Interviewer: The target is a START-like domain-containing protein from Porphyromonas.

Target sequence: MNAKGNGVGYQNEYVLNRASVRSIWNQLTTSKGLSEWFAPNVLIDSKSIRVEWDELGDHREGTITDIENEKLIKWIWNDDKKSYLSMEIVKTELTSTVSLLVDDHDIEMDAVTLEQLWERHIEELRHSLGIE

Starting minibinder: NPLADSLEPIYKRALGALRYANTLNPMYRRRIETDPDLSPERRAELERGAEENKAFAEAAHVFIEALERRIAELRRQ

Modelled complex:
Amino acid sequence: MNAKGNGVGYQNEYVLNRASVRSIWNQLTTSKGLSEWFAPNVLIDSKSIRVEWDELGDHREGTITDIENEKLIKWIWNDDKKSYLSMEIVKTELTSTVSLLVDDHDIEMDAVTLEQLWERHIEELRHSLGIE
Amino acid sequence: NPLADSLEPIYKRALGALRYANTLNPMYRRRIETDPDLSPERRAELERGAEENKAFAEAAHVFIEALERRIAELRRQ
């Protein structure tokens, strides 16, 4: 396959002051955690992730390809393996800053909507962590 | 096909907007039901937003599916 452009994606870093690495990790890697901020119903089972949006069966399935405890989780979407989500916890010891590095490559969604959605995702994540 | 090519960005924008609404509405409703610190003004804003997005998602589903079929038709011609 002769890929010329890298797909269009969203990359940003969000400071999560006052949240512990462990609490952030729980929100990124468990069914309950992700269901609180990422999507209405998220089911993680081993290397599989399933995201459900409504009762009519609108859903998407992914495969977790990289996981490093309390540091990085990445999955590809099974319907388009060029689409992926990678989330990395970055801790700067000198300033005691904890942040989330997001790399979301979803060629089915326009860049403007993806950016707006991530702004809302981070609002919900901060709320779920108690650091609003 | 130039018509299909012109419809594609419209379809993607509509699909994105639908996913945006379907992602946020249930979480907003859960927050409304479980967050004791919401001001009455903030609660009303979230309630209106969730209801509007739900109504949008229900109406848009048929439109988006029809658009998808039309684009596929045009590309087979």
């Amino acid at each position: 396959m002769n890929a010329k452009g890298n797909g269009v994606g969203y990359q940003n870093e969000y400071v999560l002051n006052r949240a512990s690495v462990r609490s952030i990790w729980n929100q990124l890697t468990t069914s309950k955690g992700l269901s609180e901020w990422f999507a209405p119903n998220v089911l993680i089972d081993s290397k599989s992730i399933r995201v459900e949006w409504d009762e009519l069966g609108d859903h998407r399935e992914g495969t977790i390809t990289d996981i490093e405890n309390e540091k990085l989780i990445k999955w590809i979407w099974n319907d388009d393996k060029k689409s992926y989500l990678s989330m990395e916890i970055v801790k700067t010891e000198l300033t005691s800053t904890v942040s989330l590095l997001v790399d979301d490559h979803d060629i089915e969604m326009d860049a403007v909507t993806l950016e707006q959605l991530w702004e809302r995702h981070i609002e919900e994540l901060r709320h779920s962590l108690g650091i609003e | 096909n130039p018509l299909a090519d012109s419809l594609e960005p419209i379809y993607k924008r509509a699909l994105g907007a639908l996913r945006y609404a379907n992602t946020l509405n249930p979480m907003y409703r859960r927050r409304i039901e479980t967050d004791p610190d919401l001001s009455p003004e903030r609660r009303a804003e979230l309630e209106r937003g969730a209801e509007e997005n739900k109504a949008f998602a229900e109406a848009a589903h048929v439109f988006i599916e029809a658009l998808e079929r039309r684009i596929a038709e045009l590309r087979r011609q």

Designer: Every structure and outcome here is a computational prediction, unconfirmed by experiment.

Interviewer: The first mutant has K12->I, L15->K and L18->R in the binder's first helix. K12 hydrogen-bonds to the backbone of target I107, while neither leucine makes steady contact. Does binding improve?

Designer: Yes, predicted binding improves. The pose shifts, with I12 against target I107 and E108, while K15 and R18 form salt bridges to target E108 and D58 respectively. Positive charge probably suits this acidic patch, though no substitution can take sole credit. This becomes the template, the best design so far and the base for further changes.

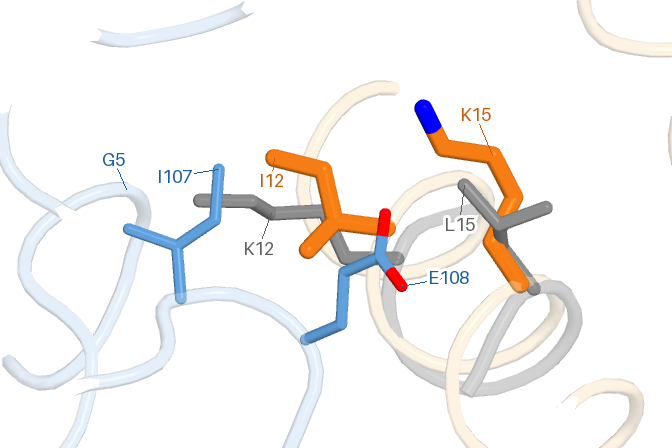
K12->I and L15->K near target I107 and E108, with old side chains gray, new ones orange and target residues blue. Throughout, dashed lines are the polar contacts of just the one model drawn; only those that persist from model to model count as bonds in the text.

Interviewer: Binder I12 rests on target I107 and E108, R19 pairs with target D106 and E108, and T23 hydrogen-bonds to target W53. Do I12->Y, R19->M and T23->F make the binder stick better?

Designer: No, they make predicted binding far worse. No reliable pose emerges, so contacts cannot explain it. Removing both a charge and a small hydrogen-bonding group may be too disruptive.

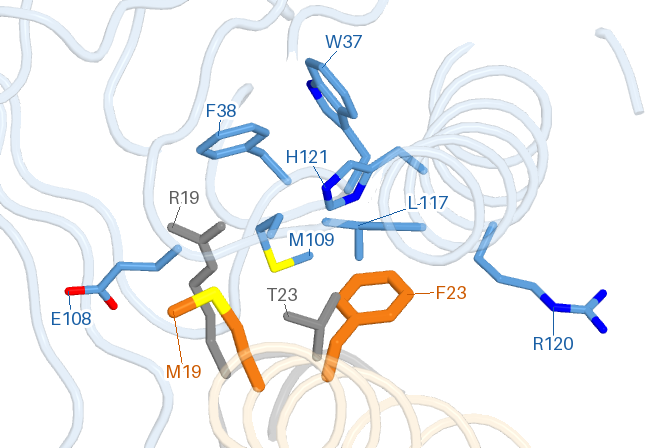
R19->M and T23->F near target W37, F38, E108, M109 and L117.

Interviewer: Binder L24 leans on target R120. Is L24->Y an upgrade?

Designer: No, a predicted downgrade. The tyrosine hydrogen-bonds to target H121 and the L117 backbone, but the pose shifts and binder R18 loses target D58. Accommodating the ring may cost more than it gains.

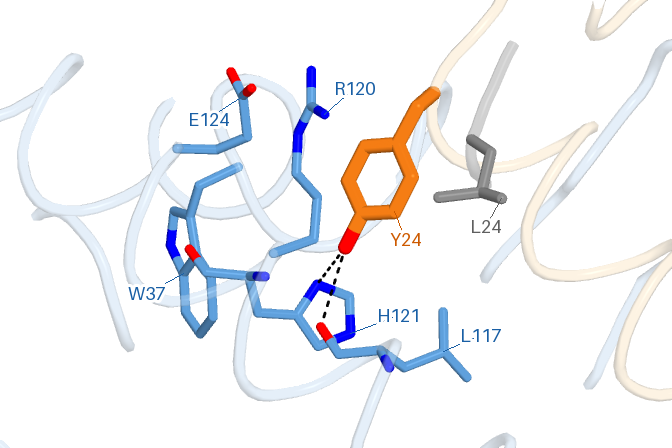
L24->Y near target L117, R120, H121 and E124.

Interviewer: Binder R18 pairs with target D58, and Y20 lies on target T113, Q116 and L117, hydrogen-bonding to Q116. How does R18->Q with Y20->V rank?

Designer: Below the template in predicted binding. Q18 has no steady partner, V20 keeps only target L117, and the binder shifts. The lost charge, the reduced packing or both could be responsible.

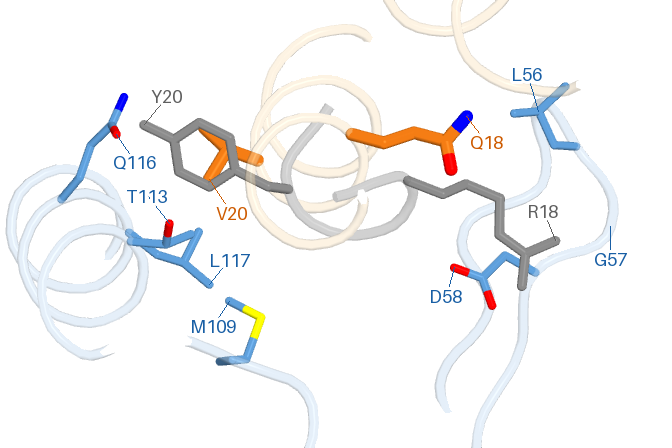
R18->Q and Y20->V near target D58, T113, Q116 and L117.

Interviewer: Evaluate S6->A with Y28->N, at first-helix positions with no steady target contact.

Designer: This mutant is predicted to outperform the template, and replaces it. A6 still has no partner, but N28 hydrogen-bonds to target R120. Binder R31 gains target H127, and R42, in the binder's second helix, pairs with target E123. A small polar residue may fit position 28 better, although A6 could also help by favoring the helix.

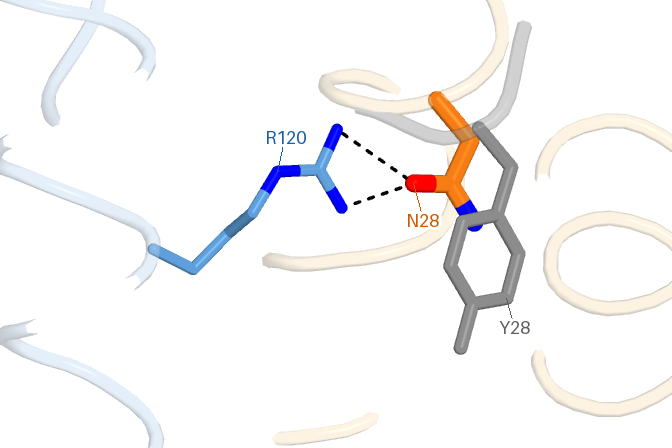
Y28->N beside target R120.

Interviewer: Given that hydrogen bond from binder N28 to target R120, does N28->Q do anything to binding?

Designer: Not really, it is predicted to be neutral, so N28 stays. The longer amide loses the bond, which suggests it is dispensable or offset by a salt bridge gained between binder R30 and target E124.

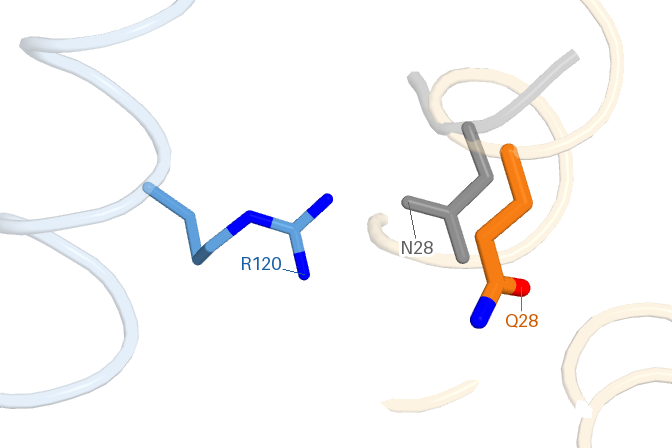
N28->Q beside target R120.

Interviewer: Binder R18 and R42 pair with target D58 and E123 respectively. Does binding improve with R18->D and R42->V?

Designer: No, predicted binding declines sharply. D18 puts a negative charge beside target D58, V42 makes no steady contact, and the pose shifts. Repulsion is a likely contributor, but cannot be separated from losing R42.

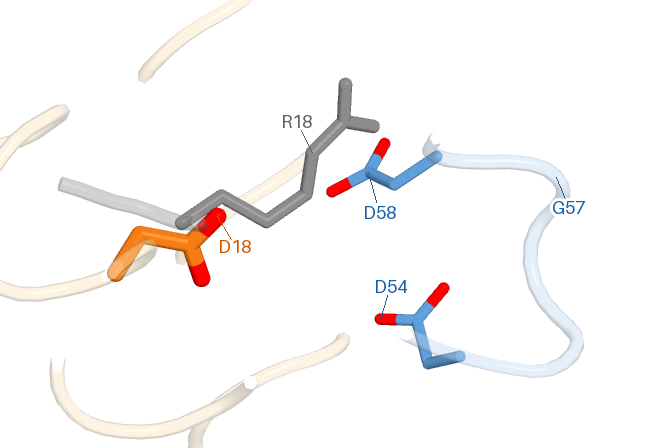
R18->D near target D54, G57 and D58.

Interviewer: Binder R13, in the first helix, lies against target D110. Does R13->Y make the binder stick better?

Designer: No, it makes predicted binding much worse. The tyrosine only grazes target D110, while binder I12 loses target I107 and binder R19 loses target D106 and E108. Arginine may help hold the helix along this acidic loop.

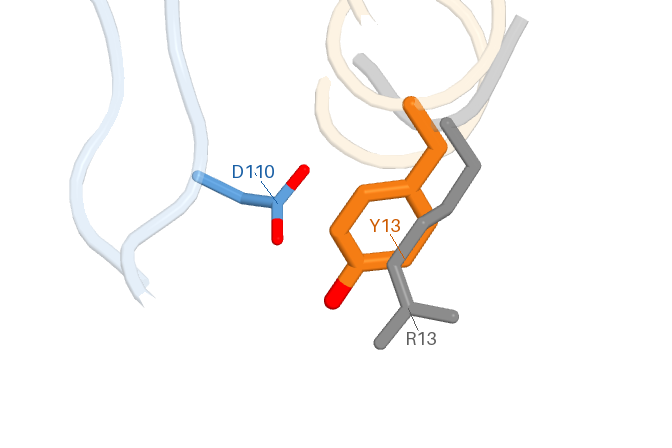
R13->Y beside target D110.

Interviewer: Binder R19 lies on target W53 and M109 and pairs with that loop. Binder R30 touches target E36, and R42 pairs with target E123. Are R19->V, R30->H and R42->K an upgrade?

Designer: No, a large predicted downgrade, with no trustworthy pose to inspect. Valine lacks the reach and charge of R19, a plausible cause, though the other substitutions may contribute.

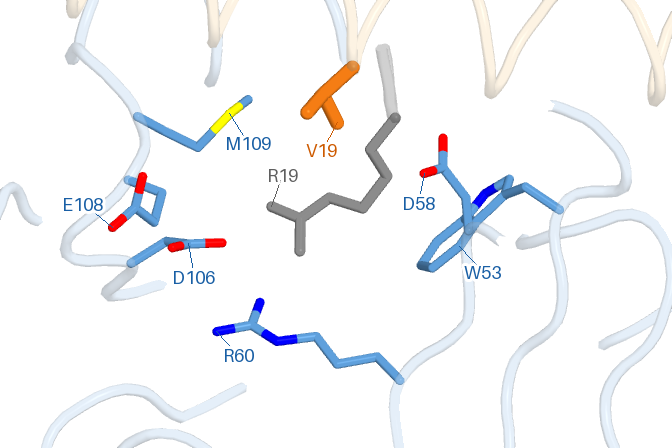
R19->V near target W53, D106, E108 and M109.

Interviewer: Binder T23 hydrogen-bonds to target W53 and touches target L117. Where does T23->M rank?

Designer: Below the template, by prediction. Methionine nestles against target W53, M109 and L117, but the hydrogen bond goes, and binder R19 loses target D106. Despite its hydrophobic surroundings, this spot seems to prefer a small polar side chain.

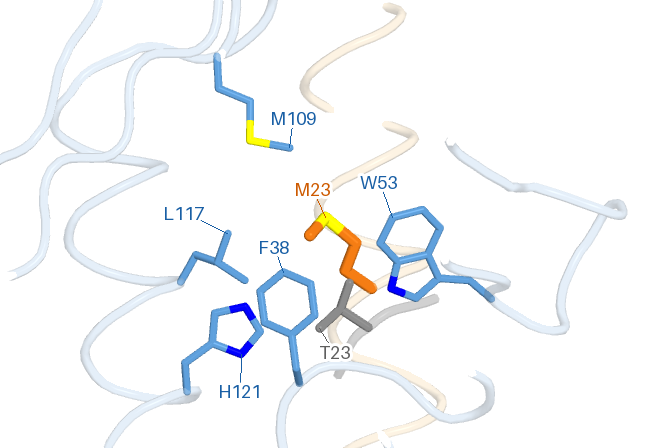
T23->M near target W53, M109 and L117.

Interviewer: Binder I12 touches target I107 and E108, and Y20 covers target T113 and L117. Evaluate I12->Y with Y20->V.

Designer: It is expected to match the template, which stays. Y12 keeps the same partners, while V20 moves to target M109. Both positions may accept other hydrophobic shapes, or opposite effects may cancel.

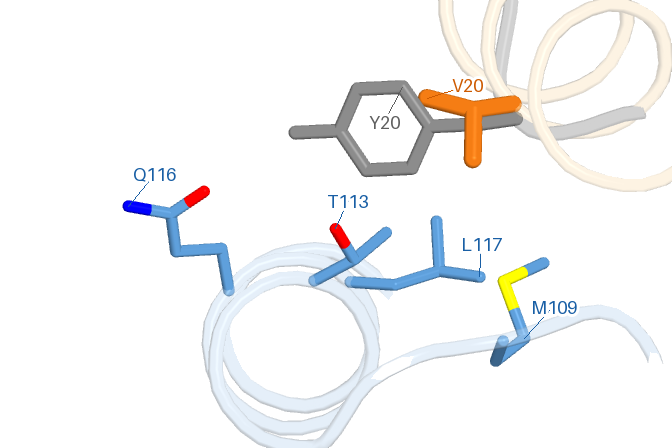
Y20->V near target M109, T113, Q116 and L117.

Interviewer: Binder N28 hydrogen-bonds to target R120, and binder R42 sits near that arginine while pairing with target E123. Do N28->D and R42->Y affect binding at all?

Designer: Yes, they are predicted to weaken it greatly. D28 forms a salt bridge with target R120, but Y42 has no steady partner, and binder R19 loses target E108 and M109. The new charge pair apparently cannot offset the disturbance elsewhere.

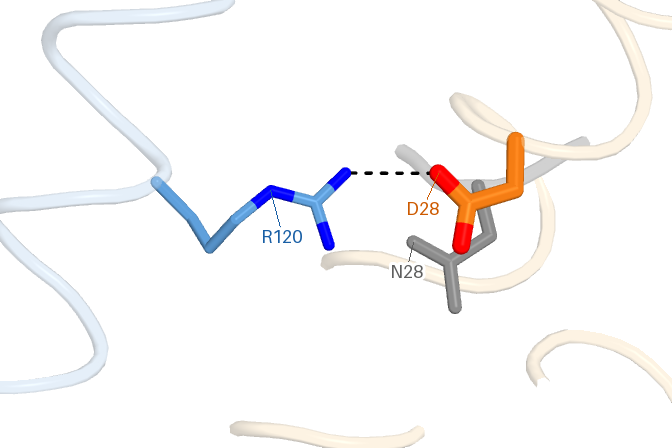
N28->D beside target R120.

Interviewer: Binder P26, within the first helix, rests against target P40. Does P26->A improve binding?

Designer: Yes, modelled binding improves, and this becomes the template. Alanine touches the same target proline, so contacts do not explain the gain. Proline lacks the backbone NH that helices use for hydrogen bonding, and replacing it may steady the helix.

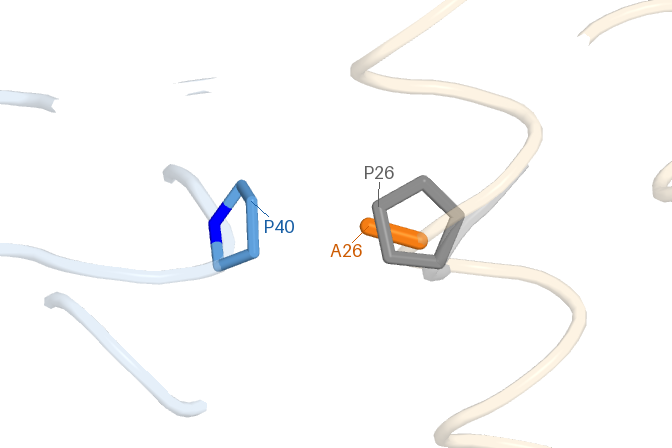
P26->A beside target P40.

Interviewer: Binder G16 grazes target E108 and M109, while M27 lies along target R120, H121 and E124. Do G16->H and M27->Y give a better grip?

Designer: No, predicted binding is worse. H16 presses on target E108 and M109, and Y27 adds hydrogen bonds to target H121 and the W37 backbone. However, binder R19 loses target D106 and E108, perhaps displaced by the added bulk.

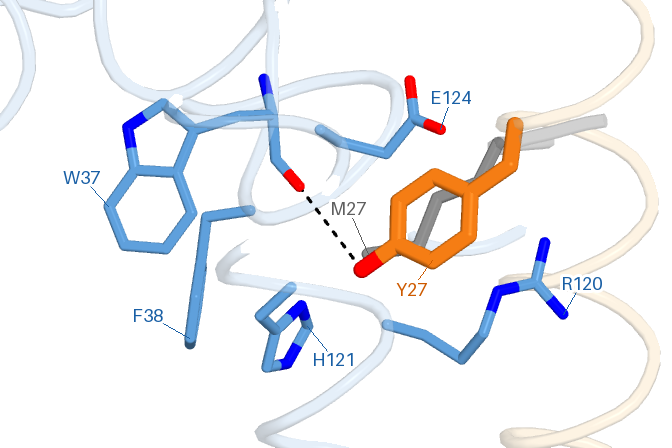
M27->Y near target W37, R120, H121 and E124.

Interviewer: Binder R13 now only brushes the target loop from I107 to D110, and N22 hydrogen-bonds to target D54 and D58. Is R13->H with N22->M an upgrade?

Designer: No, a computed downgrade. H13 makes only light contact, and M22 touches target W53, D54 and D58 without hydrogen bonding. Giving up a donor and a positive charge probably suits these acidic loops poorly.

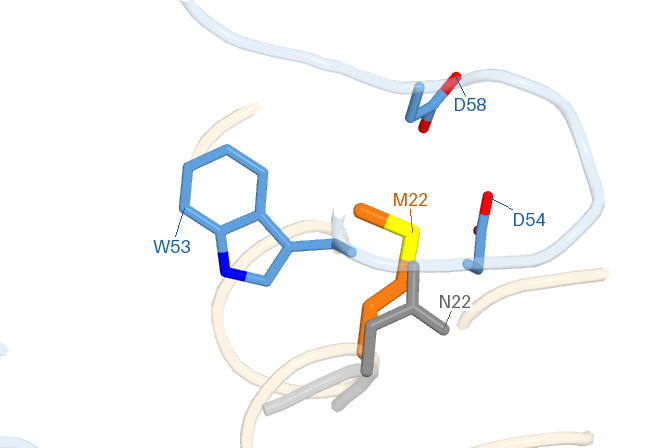
N22->M near target W53, D54 and D58.

Interviewer: Binder R19 pairs with target D106 and E108, while R31 pairs with target E124 and touches target H127. How does R19->W with R31->F rank?

Designer: Far below the template in predicted binding. W19 settles among target F38, V51, W53, R60 and W77, and F31 has no steady partner. The pose shifts, and binder N22 and T23 lose their hydrogen bonds to target D54 and W53. Aromatic packing seems a poor replacement for this polar network.

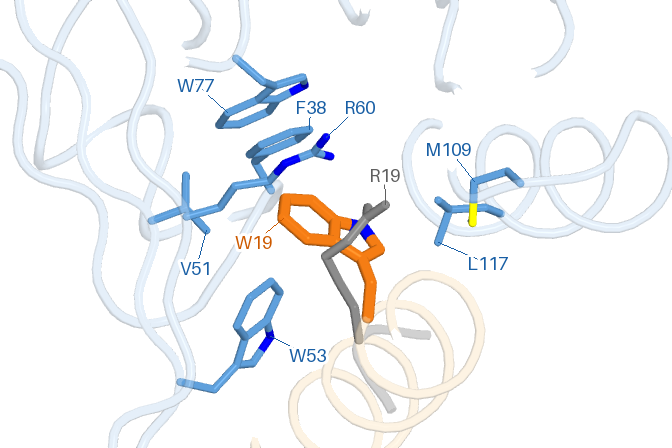
R19->W near target F38, V51, W53, R60 and W77.

Interviewer: Binder M27 touches target R120, H121 and E124, and N28 hydrogen-bonds to target R120. Evaluate M27->L with N28->D.

Designer: It is predicted to match the template, which stays. L27 touches target W37, R120 and E124, and D28 forms a salt bridge with target R120. Aspartate being tolerated here hints that its earlier poor showing owed more to R42->Y, although the backgrounds differ.

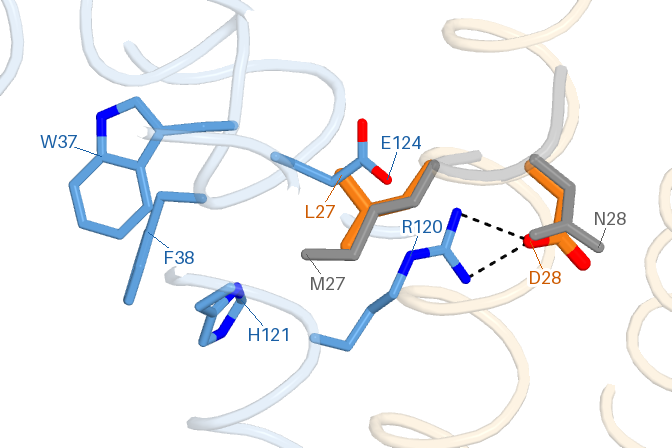
M27->L and N28->D near target W37, R120, H121 and E124.

Interviewer: Which design is best overall?

Designer: The one carrying S6->A, K12->I, L15->K, L18->R, P26->A and Y28->N. Its predicted binding is far better than the start's, and its interface is modelled with confidence.

Final sequence: NPLADALEPIYIRAKGARRYANTLNAMNRRRIETDPDLSPERRAELERGAEENKAFAEAAHVFIEALERRIAELRRQ

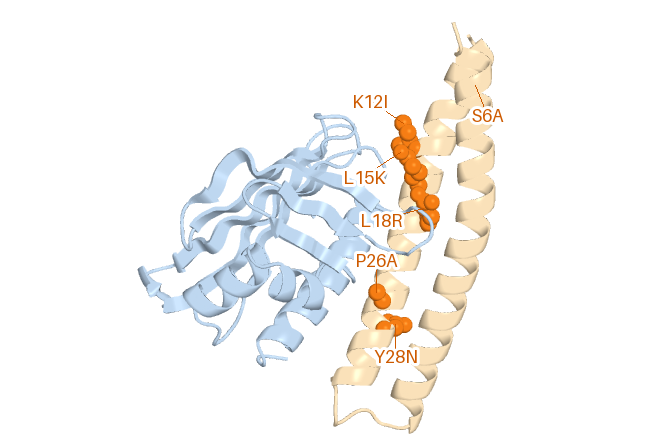
The final complex, with the target pale blue, the binder pale orange and side chains that differ from the start as orange spheres.

Interviewer: What does this target want from a binder?

Designer: The predictions favor an interface carried by the binder's first helix, with positive side chains facing the target's acidic residues. Binder K15 meets target E108, R18 meets target D58, and R19 meets target D106 and E108. Farther along, binder R30 and R31 pair with target E36 and E124. Arginine also seems preferred at binder position 13, despite its light contact.

They favor compact hydrogen-bonding residues in the middle, with binder N22 at target D54 and D58, and T23 at target W53. Binder positions 12, 20, 24 and 27 supply hydrophobic packing, position 26 prefers alanine to proline, and position 28 accepts several polar side chains.

They disfavor an acid facing target D58 and extra bulk at binder positions 23 and 24. Every mutant replacing binder R19 or R42 also fares far worse, though none isolates either. Above all, the predictions favor preserving the existing charged and polar network, since larger side chains often gain local contacts while the design as a whole ranks lower.